# Reshaping an antibody against a bacterial phosphate-binding protein

The surface our antibody covers is mostly loop, with a short acidic helix on one side and a hydrophobic stretch of strand near the C-terminus. It belongs to the substrate-binding protein of a bacterial phosphate ABC transporter.

Target sequence: MLKYSIWLIVLLSGTAWAEKLTSTEPANLILVANINDTIAPDELDVQAIIRGDQGNWSNGDPILLVLPGREAEIYEQVSRGAFGESGMMMQKRWLKLVFSGRGNPPRYADSEKEMIDFVLNTPGSAAVIRAQHHQDLTQLLVKAI

Starting antibody Fv: VH: QVQLVQSGAELKKPGSSVKVSCKASGYDITDHVINWVKQAPGQGLEWIGRINGGSGTTHYNQDFKDKATLTVDKSTNTAYMELSSLRSEDTAVYYCARSKRYRLADWGQGTLVTVSS VL: DIQMTQSPSTLSASVGDRVTITCKASENLLFKLSWYQQKPGKAPKLLIYGVTTLQTGVPSRFSGSGSGTDFTLTISSLQPDDFATYYCGQNYDTVWTFGQGTKVEVK

This is the structural model for those sequences.
Amino acid sequence: MLKYSIWLIVLLSGTAWAEKLTSTEPANLILVANINDTIAPDELDVQAIIRGDQGNWSNGDPILLVLPGREAEIYEQVSRGAFGESGMMMQKRWLKLVFSGRGNPPRYADSEKEMIDFVLNTPGSAAVIRAQHHQDLTQLLVKAI
Amino acid sequence: QVQLVQSGAELKKPGSSVKVSCKASGYDITDHVINWVKQAPGQGLEWIGRINGGSGTTHYNQDFKDKATLTVDKSTNTAYMELSSLRSEDTAVYYCARSKRYRLADWGQGTLVTVSS
Amino acid sequence: DIQMTQSPSTLSASVGDRVTITCKASENLLFKLSWYQQKPGKAPKLLIYGVTTLQTGVPSRFSGSGSGTDFTLTISSLQPDDFATYYCGQNYDTVWTFGQGTKVEVK
């Protein structure tokens, strides 16, 4: 039994691979944040937050940002759809900001589930995730991107 | 016990103004957002705008930006809505409502404003 | 602005009936849909928010369902206290709009 036969069947399924290759297409993205409910979504600049141009919420509390790491399925979707550049450029910008003392280090997560769990359990935190069937979002600020 | 208690009914002439109050009890208004909603006789609900009780920041329905002015007096724990240049179509019951995330959780009892000559 | 369309506008029902009210939005609301009950001369009362979450103190015979643009309020067994007008409301980007209302009245 060849391990390649299973992979070749998946690879030869053109529609499955086309859909996986096009998974970098713009997803319906949302910003989720664990912050006071007096802060309205229209007060937020998602790009300023994810790019590190804004480091604090309007009440002065620091933004505890969670970004997808290179191993996360949504890495390129979030970087291109919300940050506005490739994942590599997103990481380069954050490295520059942190080393220059201009930004709080973001947390990197390897899965969307890890990102969601962190935001649910961490006051002051924020992440960009897909708008798909995420339970318990009613306790978080949610802004469509 | 959370309550929003509004001022009483008003009878006004066209061209005048009216200021409706909404006093909160059971919580500090500075920690919450107060919304205002219009209901004309026999009609549905129409959102006027909101005010952040702490910051005083407002957001208005475009249809009301030249009609309504929202304010908060932190010392009396009271939100206000002023309607200017009253016309007959401003005759309605006006509600204040405290929003929680994604809902209008608590409503005042309503204030009838009647505009007639 | 996002338009909200309720149906039916008026519904005649008897105690014990299963009542279904629908609400359609002109755009995807995600989960930012809530239901309100209003009796004559009274303020609206929140029933359900986040499409399915029952507000504290609301009887379990009320339930919400739906997704995207199509939403439903269901009363599993209508009680005398449930004759009222019902509104759906949305605040997708903190601008509130409401459906035109559905009056549930005695058959």

Numbering is sequential along each chain. All structures and binding verdicts here come from computation, not experiment. The starting antibody is our initial lead, and each mutant is built on the current lead and compared with it.

## 1. Heavy-chain 102, light-chain 30 and 31

Heavy-chain Y102 lies against target T138, L140 and V142. Light-chain L30 touches target I30 and A131, while F31 covers L137, T138 and V142. Do Y102H, L30I and F31I make the association less stable?

Prediction: No, stability is about the same, so the lead stays. Histidine hydrogen-bonds to the target backbone at L137, T138 and L140, and both isoleucines find packing partners. These contacts may offset others lost around target N36–T38.

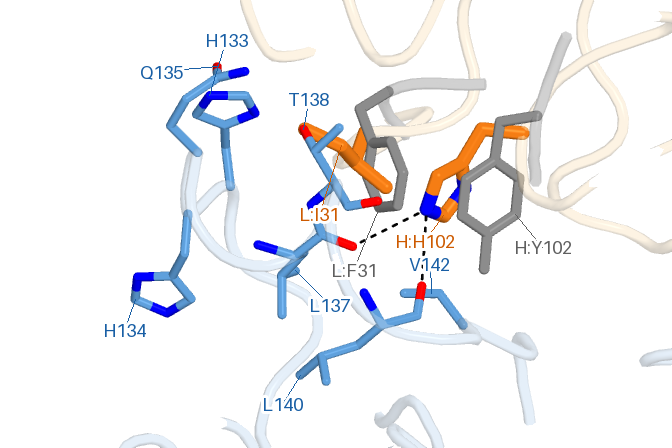
Heavy-chain Y102H and light-chain F31I near target L137, T138, L140 and V142, with old side chains gray, new ones orange and target residues blue. Throughout, dashed lines are the polar contacts of just the one model drawn; the text counts only contacts that most of the models share.

## 2. Heavy-chain 33 and 54

Heavy-chain V33 rests on target T38, and G54 has no regular partner. Is binding better after V33A and G54D, or not?

Prediction: Not. It is far worse, and the antibody has no reliable placement. Alanine may leave a gap at T38, or aspartate may strain a loop that needs glycine's flexibility.

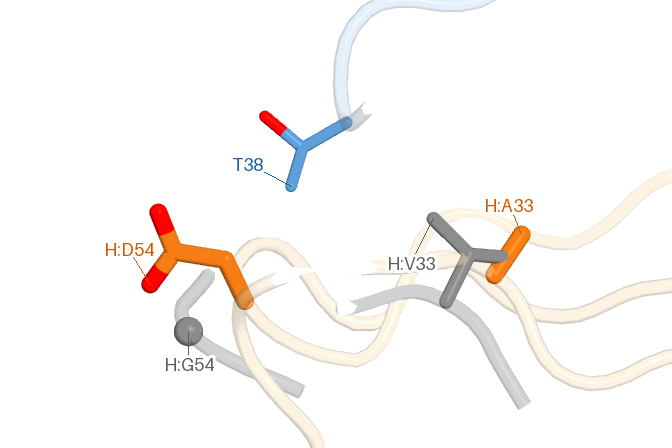
Heavy-chain V33A and G54D with target T38.

## 3. Heavy-chain 101, light-chain 31

Heavy-chain R101 hydrogen-bonds to the backbone of target I35 and N36 and leans on D37, L140 and L141. Light-chain F31 covers target L137, T138 and V142. What affinity change is expected from R101K with F31I?

Prediction: A large decrease, with no dependable binding arrangement. Mutant 1 tolerates F31I, so suspicion falls on lysine, which keeps the charge but lacks arginine's broad hydrogen-bonding head.

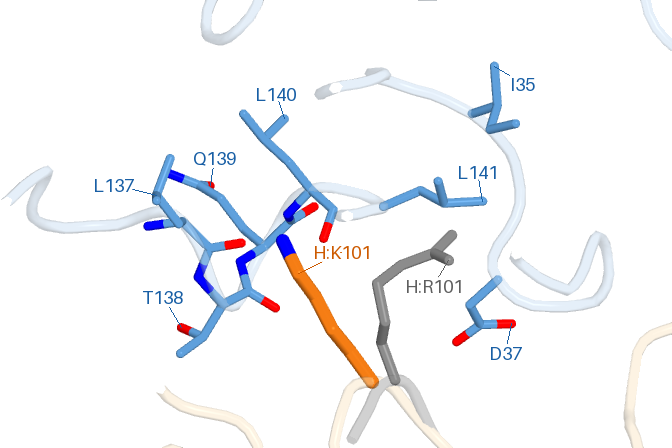
Heavy-chain R101K, laid onto the earlier design's pose, near target I35, D37, L140 and L141.

## 4. Heavy-chain 102, light-chain 30 and 92

Heavy-chain Y102H and light-chain L30I return, at target T138–V142 and I30/A131 respectively. They join light-chain Y92L, whose tyrosine touches target A144. Does this combination favour binding or disfavour it?

Prediction: It disfavours binding, and the antibody's position becomes uncertain. Compared with mutant 1, it adds Y92L and omits F31I, so we cannot blame one residue.

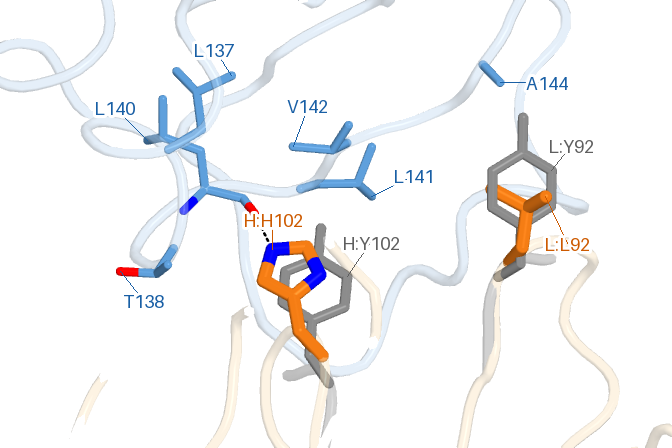
Heavy-chain Y102H and light-chain Y92L near target T138, L140, V142 and A144.

## 5. Heavy-chain 31, light-chain 51 and 92

Heavy-chain D31 grazes target T38, light-chain V51 has no consistent contact, and light-chain Y92 touches target A144. Up, down or flat: where does binding go after D31N, V51I and Y92L?

Prediction: Up, and all three replacements enter the current lead. The new side chains contribute little direct contact, but heavy-chain R50 adds a salt bridge to target E43, and light-chain L30 and F31 reach target H134. Removing a negative charge near an acidic surface may help, though nothing isolates that effect.

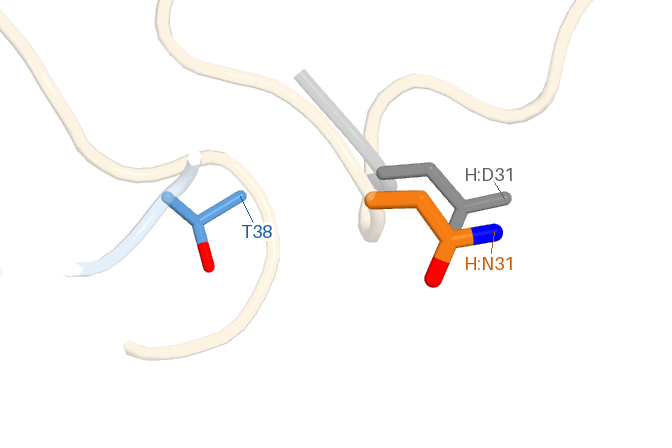
Heavy-chain D31N with target T38.

## 6. Heavy-chain 33, 50 and 101

Heavy-chain V33 sits on target T38, R50 pairs with target D42 and E43, and R101 now pairs with target D37. Is the V33I, R50G, R101G mutant an upgrade over the current lead?

Prediction: No, it is a steep downgrade for binding, with no convincing placement. Glycine supplies neither charge nor reach, so losing the arginines' salt bridges is the likeliest cause.

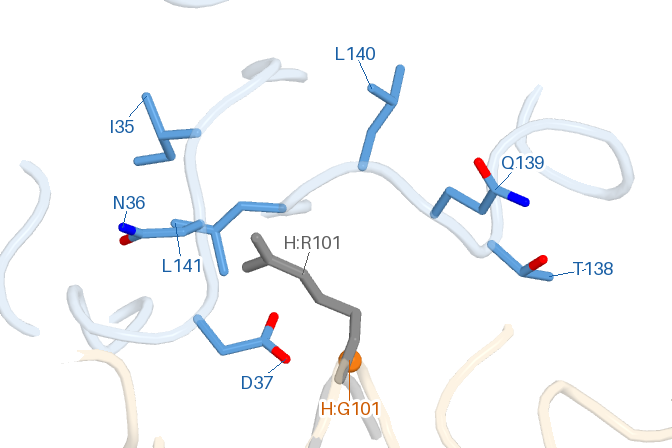
Heavy-chain R101G near target I35, D37, L140 and L141.

## 7. Heavy-chain 50 and 101, light-chain 94

Heavy-chain R50 and R101 hold those same acidic partners, and light-chain T94 hydrogen-bonds to target D42. Do R50K, R101Y and T94S destabilize the association?

Prediction: Yes, greatly, and no trustworthy complex emerges. Lysine keeps a charge and serine a hydroxyl, but tyrosine cannot form a salt bridge with D37. Every mutant so far that replaces R101 fares badly, although each carries other replacements.

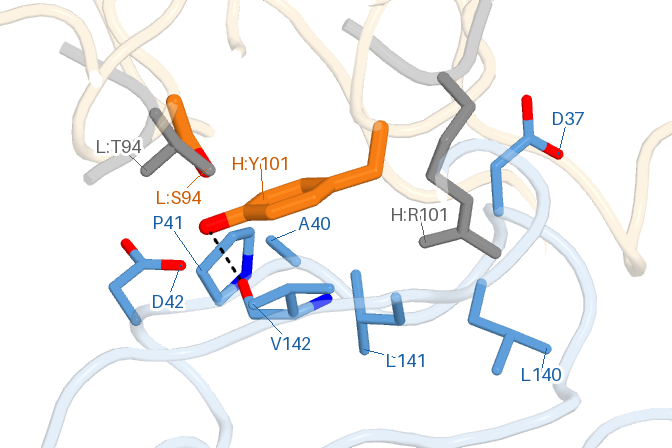
Heavy-chain R101Y and light-chain T94S near target D37, P41, D42 and L140.

## 8. Light-chain 30, 32 and 93

Light-chain L30 touches target H134, K32 hydrogen-bonds to the backbone of target V142, and D93 brushes target D42. Is binding better after L30A, K32I and D93W, or not?

Prediction: Not. It is much worse, and the placement is unreliable. Isoleucine's side chain cannot donate lysine's hydrogen bond, and alanine offers less packing surface. Either could matter, as could tryptophan's bulk.

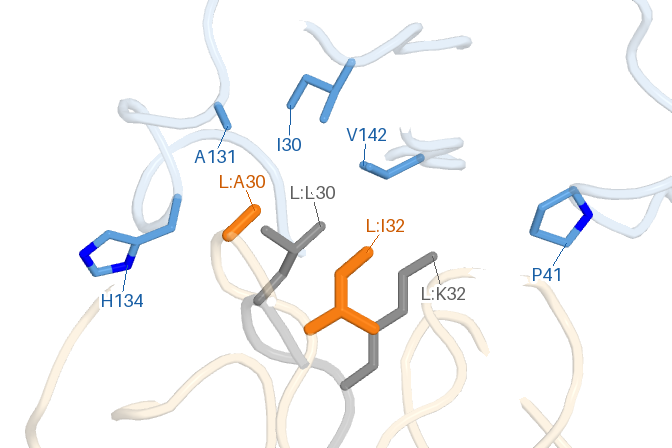
Light-chain L30A and K32I near target I30, A131, H134 and V142.

## 9. Heavy-chain 57 and 102

Heavy-chain T57 makes no lasting contact, while Y102 hydrogen-bonds to the backbone of target L140 and V142. How is affinity expected to change with T57I and Y102H?

Prediction: It falls sharply. Isoleucine finds no partner, and histidine keeps the L140 bond but only packs against V142. Heavy-chain R50 also loses target E43. Since mutant 1 tolerates Y102H, these contacts do not fully explain the drop.

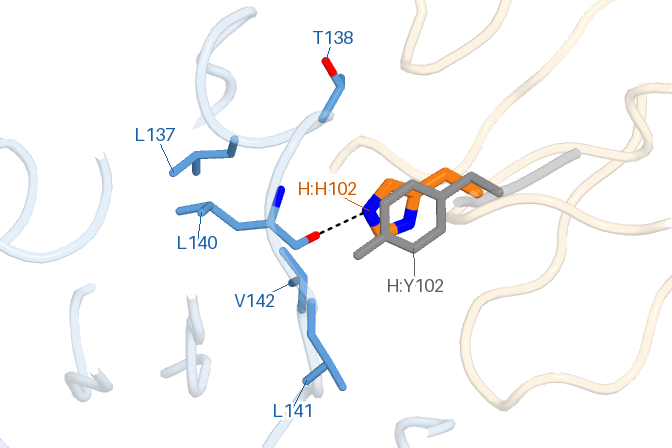
Heavy-chain Y102H near target T138, L140 and V142.

## 10. Light-chain 31 and 94

Light-chain F31 lies against target H134, T138 and V142, and T94 hydrogen-bonds to target D42. Do F31I and T94I favour binding or disfavour it?

Prediction: They strongly disfavour it, leaving the complex ill-defined. Isoleucine at 94 puts hydrocarbon where a hydroxyl meets a carboxylate, a plausible penalty in this arrangement. Losing the aromatic ring may add to it.

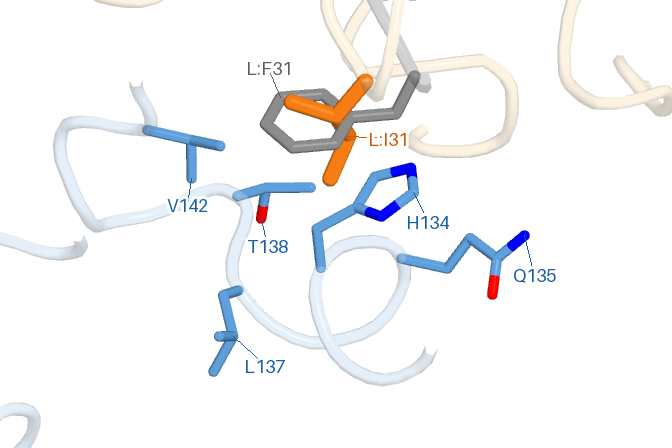
Light-chain F31I near target H134, T138 and V142.

## 11. Heavy-chain 102, light-chain 31 and 94

Heavy-chain Y102 bonds to the backbone of target L140 and V142. Light-chain F31 covers target H134, T138 and V142, and T94 engages target D42. Is binding up, down or flat after Y102R, F31Y and T94D?

Prediction: Up, and this mutant becomes the current lead. The antibody shifts on the target. Heavy-chain R102 bonds to the backbone of target I35, N36, D37 and I39, apparently taking over from R101, which loses its hold on I35 and D37. Light-chain Y31 lies along target H133–D136 and bonds to the H134 backbone, while D94 rests on target P41. The gain may belong to the whole rearrangement.

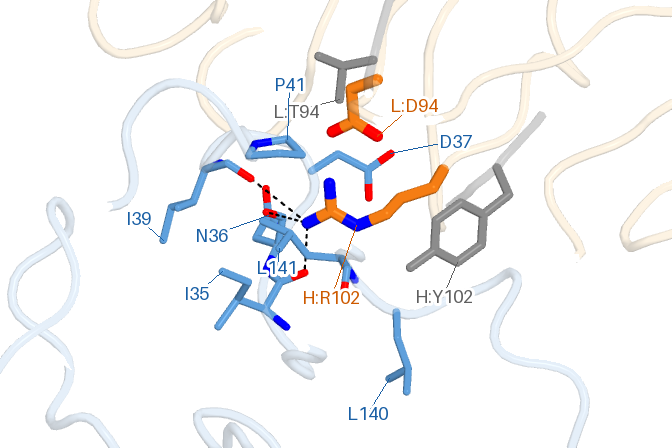
Heavy-chain Y102R and light-chain T94D, with the old binder laid onto the new pose, near target I35, N36, D37, I39 and P41.

## 12. Heavy-chain 59 and 100, light-chain 94

Heavy-chain H59 hydrogen-bonds to target D42, the backbone of K100 bonds to target D37, and light-chain D94 touches target P41. Do H59Y, K100S and D94A amount to an upgrade?

Prediction: No, they are a downgrade for binding. Serine and alanine preserve the old contacts, but tyrosine loses the hydrogen bond to D42. Heavy-chain R102 gains a salt bridge to target D37 while releasing I39. The lost hydrogen bonds may outweigh that gain.

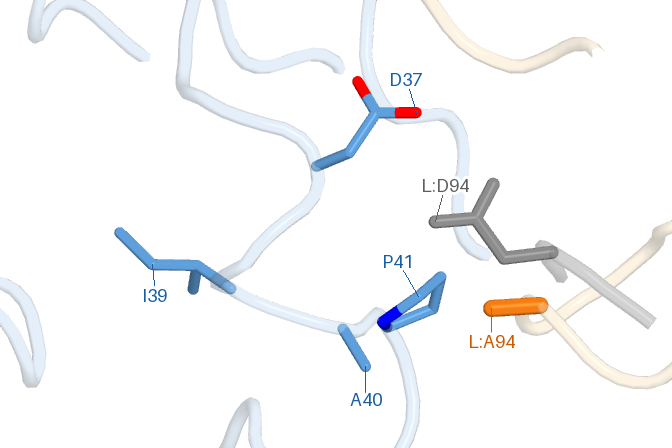
Light-chain D94A near target A40 and P41.

## 13. Heavy-chain 52, light-chain 93

Heavy-chain N52 touches target T38 and bonds to its backbone. Light-chain D93 only skims target P41 and V142–A144. Do N52A and D93W make the association less stable?

Prediction: No, it becomes more stable, and both replacements join the current lead. Alanine still touches T38, and tryptophan lies across target V142, K143 and A144. Heavy-chain R50 trades its D42 salt bridge for a bond to the D37 backbone. A broad ring plausibly suits this strand better than a carboxylate. Mutant 8 also carries D93W, so its value probably depends on its neighbours and the shifted antibody.

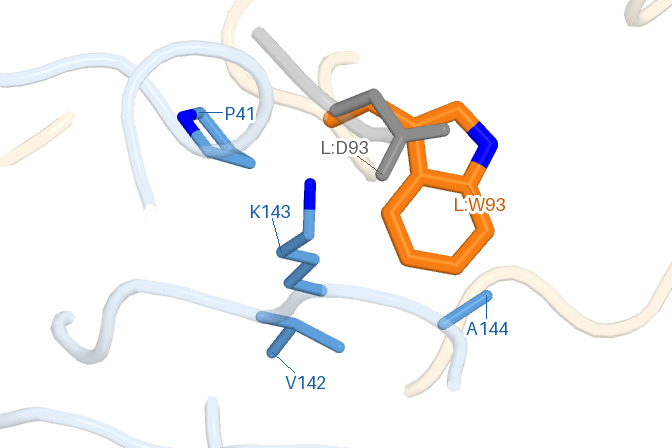
Light-chain D93W near target V142, K143 and A144.

## 14. Heavy-chain 100, light-chain 30 and 94

Heavy-chain K100 grazes target D37. Light-chain L30 lightly touches target I30, A131, L137 and V142, and D94 rests on target P41. Is binding better after K100F, L30I and D94T, or not?

Prediction: Not. It is worse, so the lead stays. Phenylalanine makes little contact, isoleucine packs against target I30, and threonine regains its bond to target D42. The added contacts do not explain the decline. As in mutant 12, losing a positive charge near D37 might.

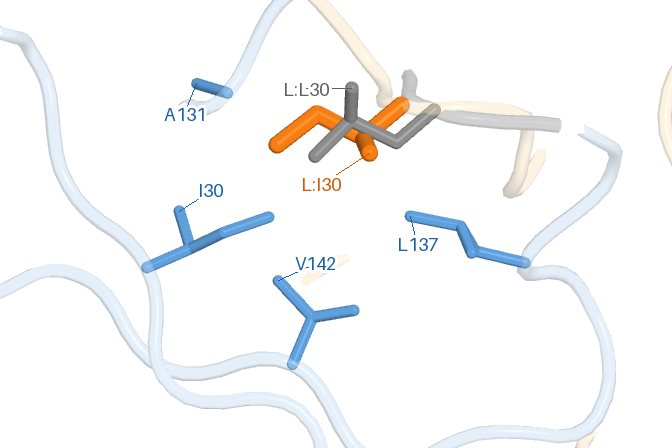
Light-chain L30I near target I30, A131, L137 and V142.

## What does this target want?

Mutant 13 is the best design, predicted to bind far better than the start. It carries heavy-chain D31N, N52A and Y102R, and light-chain F31Y, V51I, Y92L, D93W and T94D.

Final antibody Fv: VH: QVQLVQSGAELKKPGSSVKVSCKASGYDITNHVINWVKQAPGQGLEWIGRIAGGSGTTHYNQDFKDKATLTVDKSTNTAYMELSSLRSEDTAVYYCARSKRRRLADWGQGTLVTVSS VL: DIQMTQSPSTLSASVGDRVTITCKASENLLYKLSWYQQKPGKAPKLLIYGITTLQTGVPSRFSGSGSGTDFTLTISSLQPDDFATYYCGQNLWDVWTFGQGTKVEVK

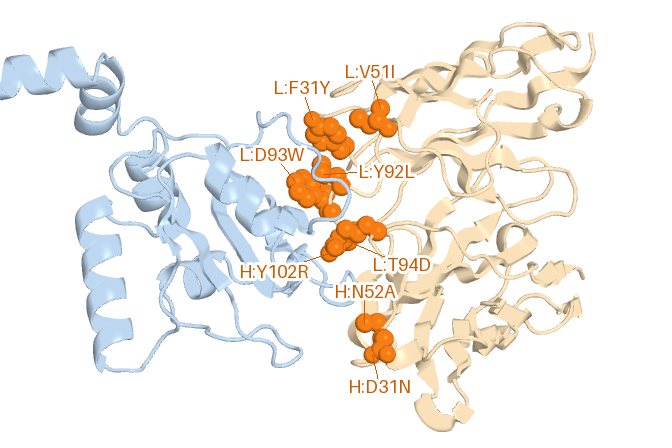
The whole final complex, with the target pale blue, the antibody pale orange and side chains that differ from the start as orange spheres.

The predictions favour long hydrogen-bond donors aimed at the target's loop backbone: heavy-chain R102 at I35 and Q139, heavy-chain R50 at D37, and light-chain K32 at T138 and L140. They favour compact side chains at heavy-chain 33 and 52 against target T38, and histidine at heavy-chain 59 beside target D42. On the light chain, they favour aromatic rings at 31, along target Q135–L137, and at 93, across V142–A144, with L92 on V142 and D94 on P41.

The same predictions argue against stripping positive residues from heavy-chain 50, 100 and 101 or light-chain 32, and against assuming that lysine can stand in for arginine. Because replacements always come in groups, these preferences are best read as a set that fits together.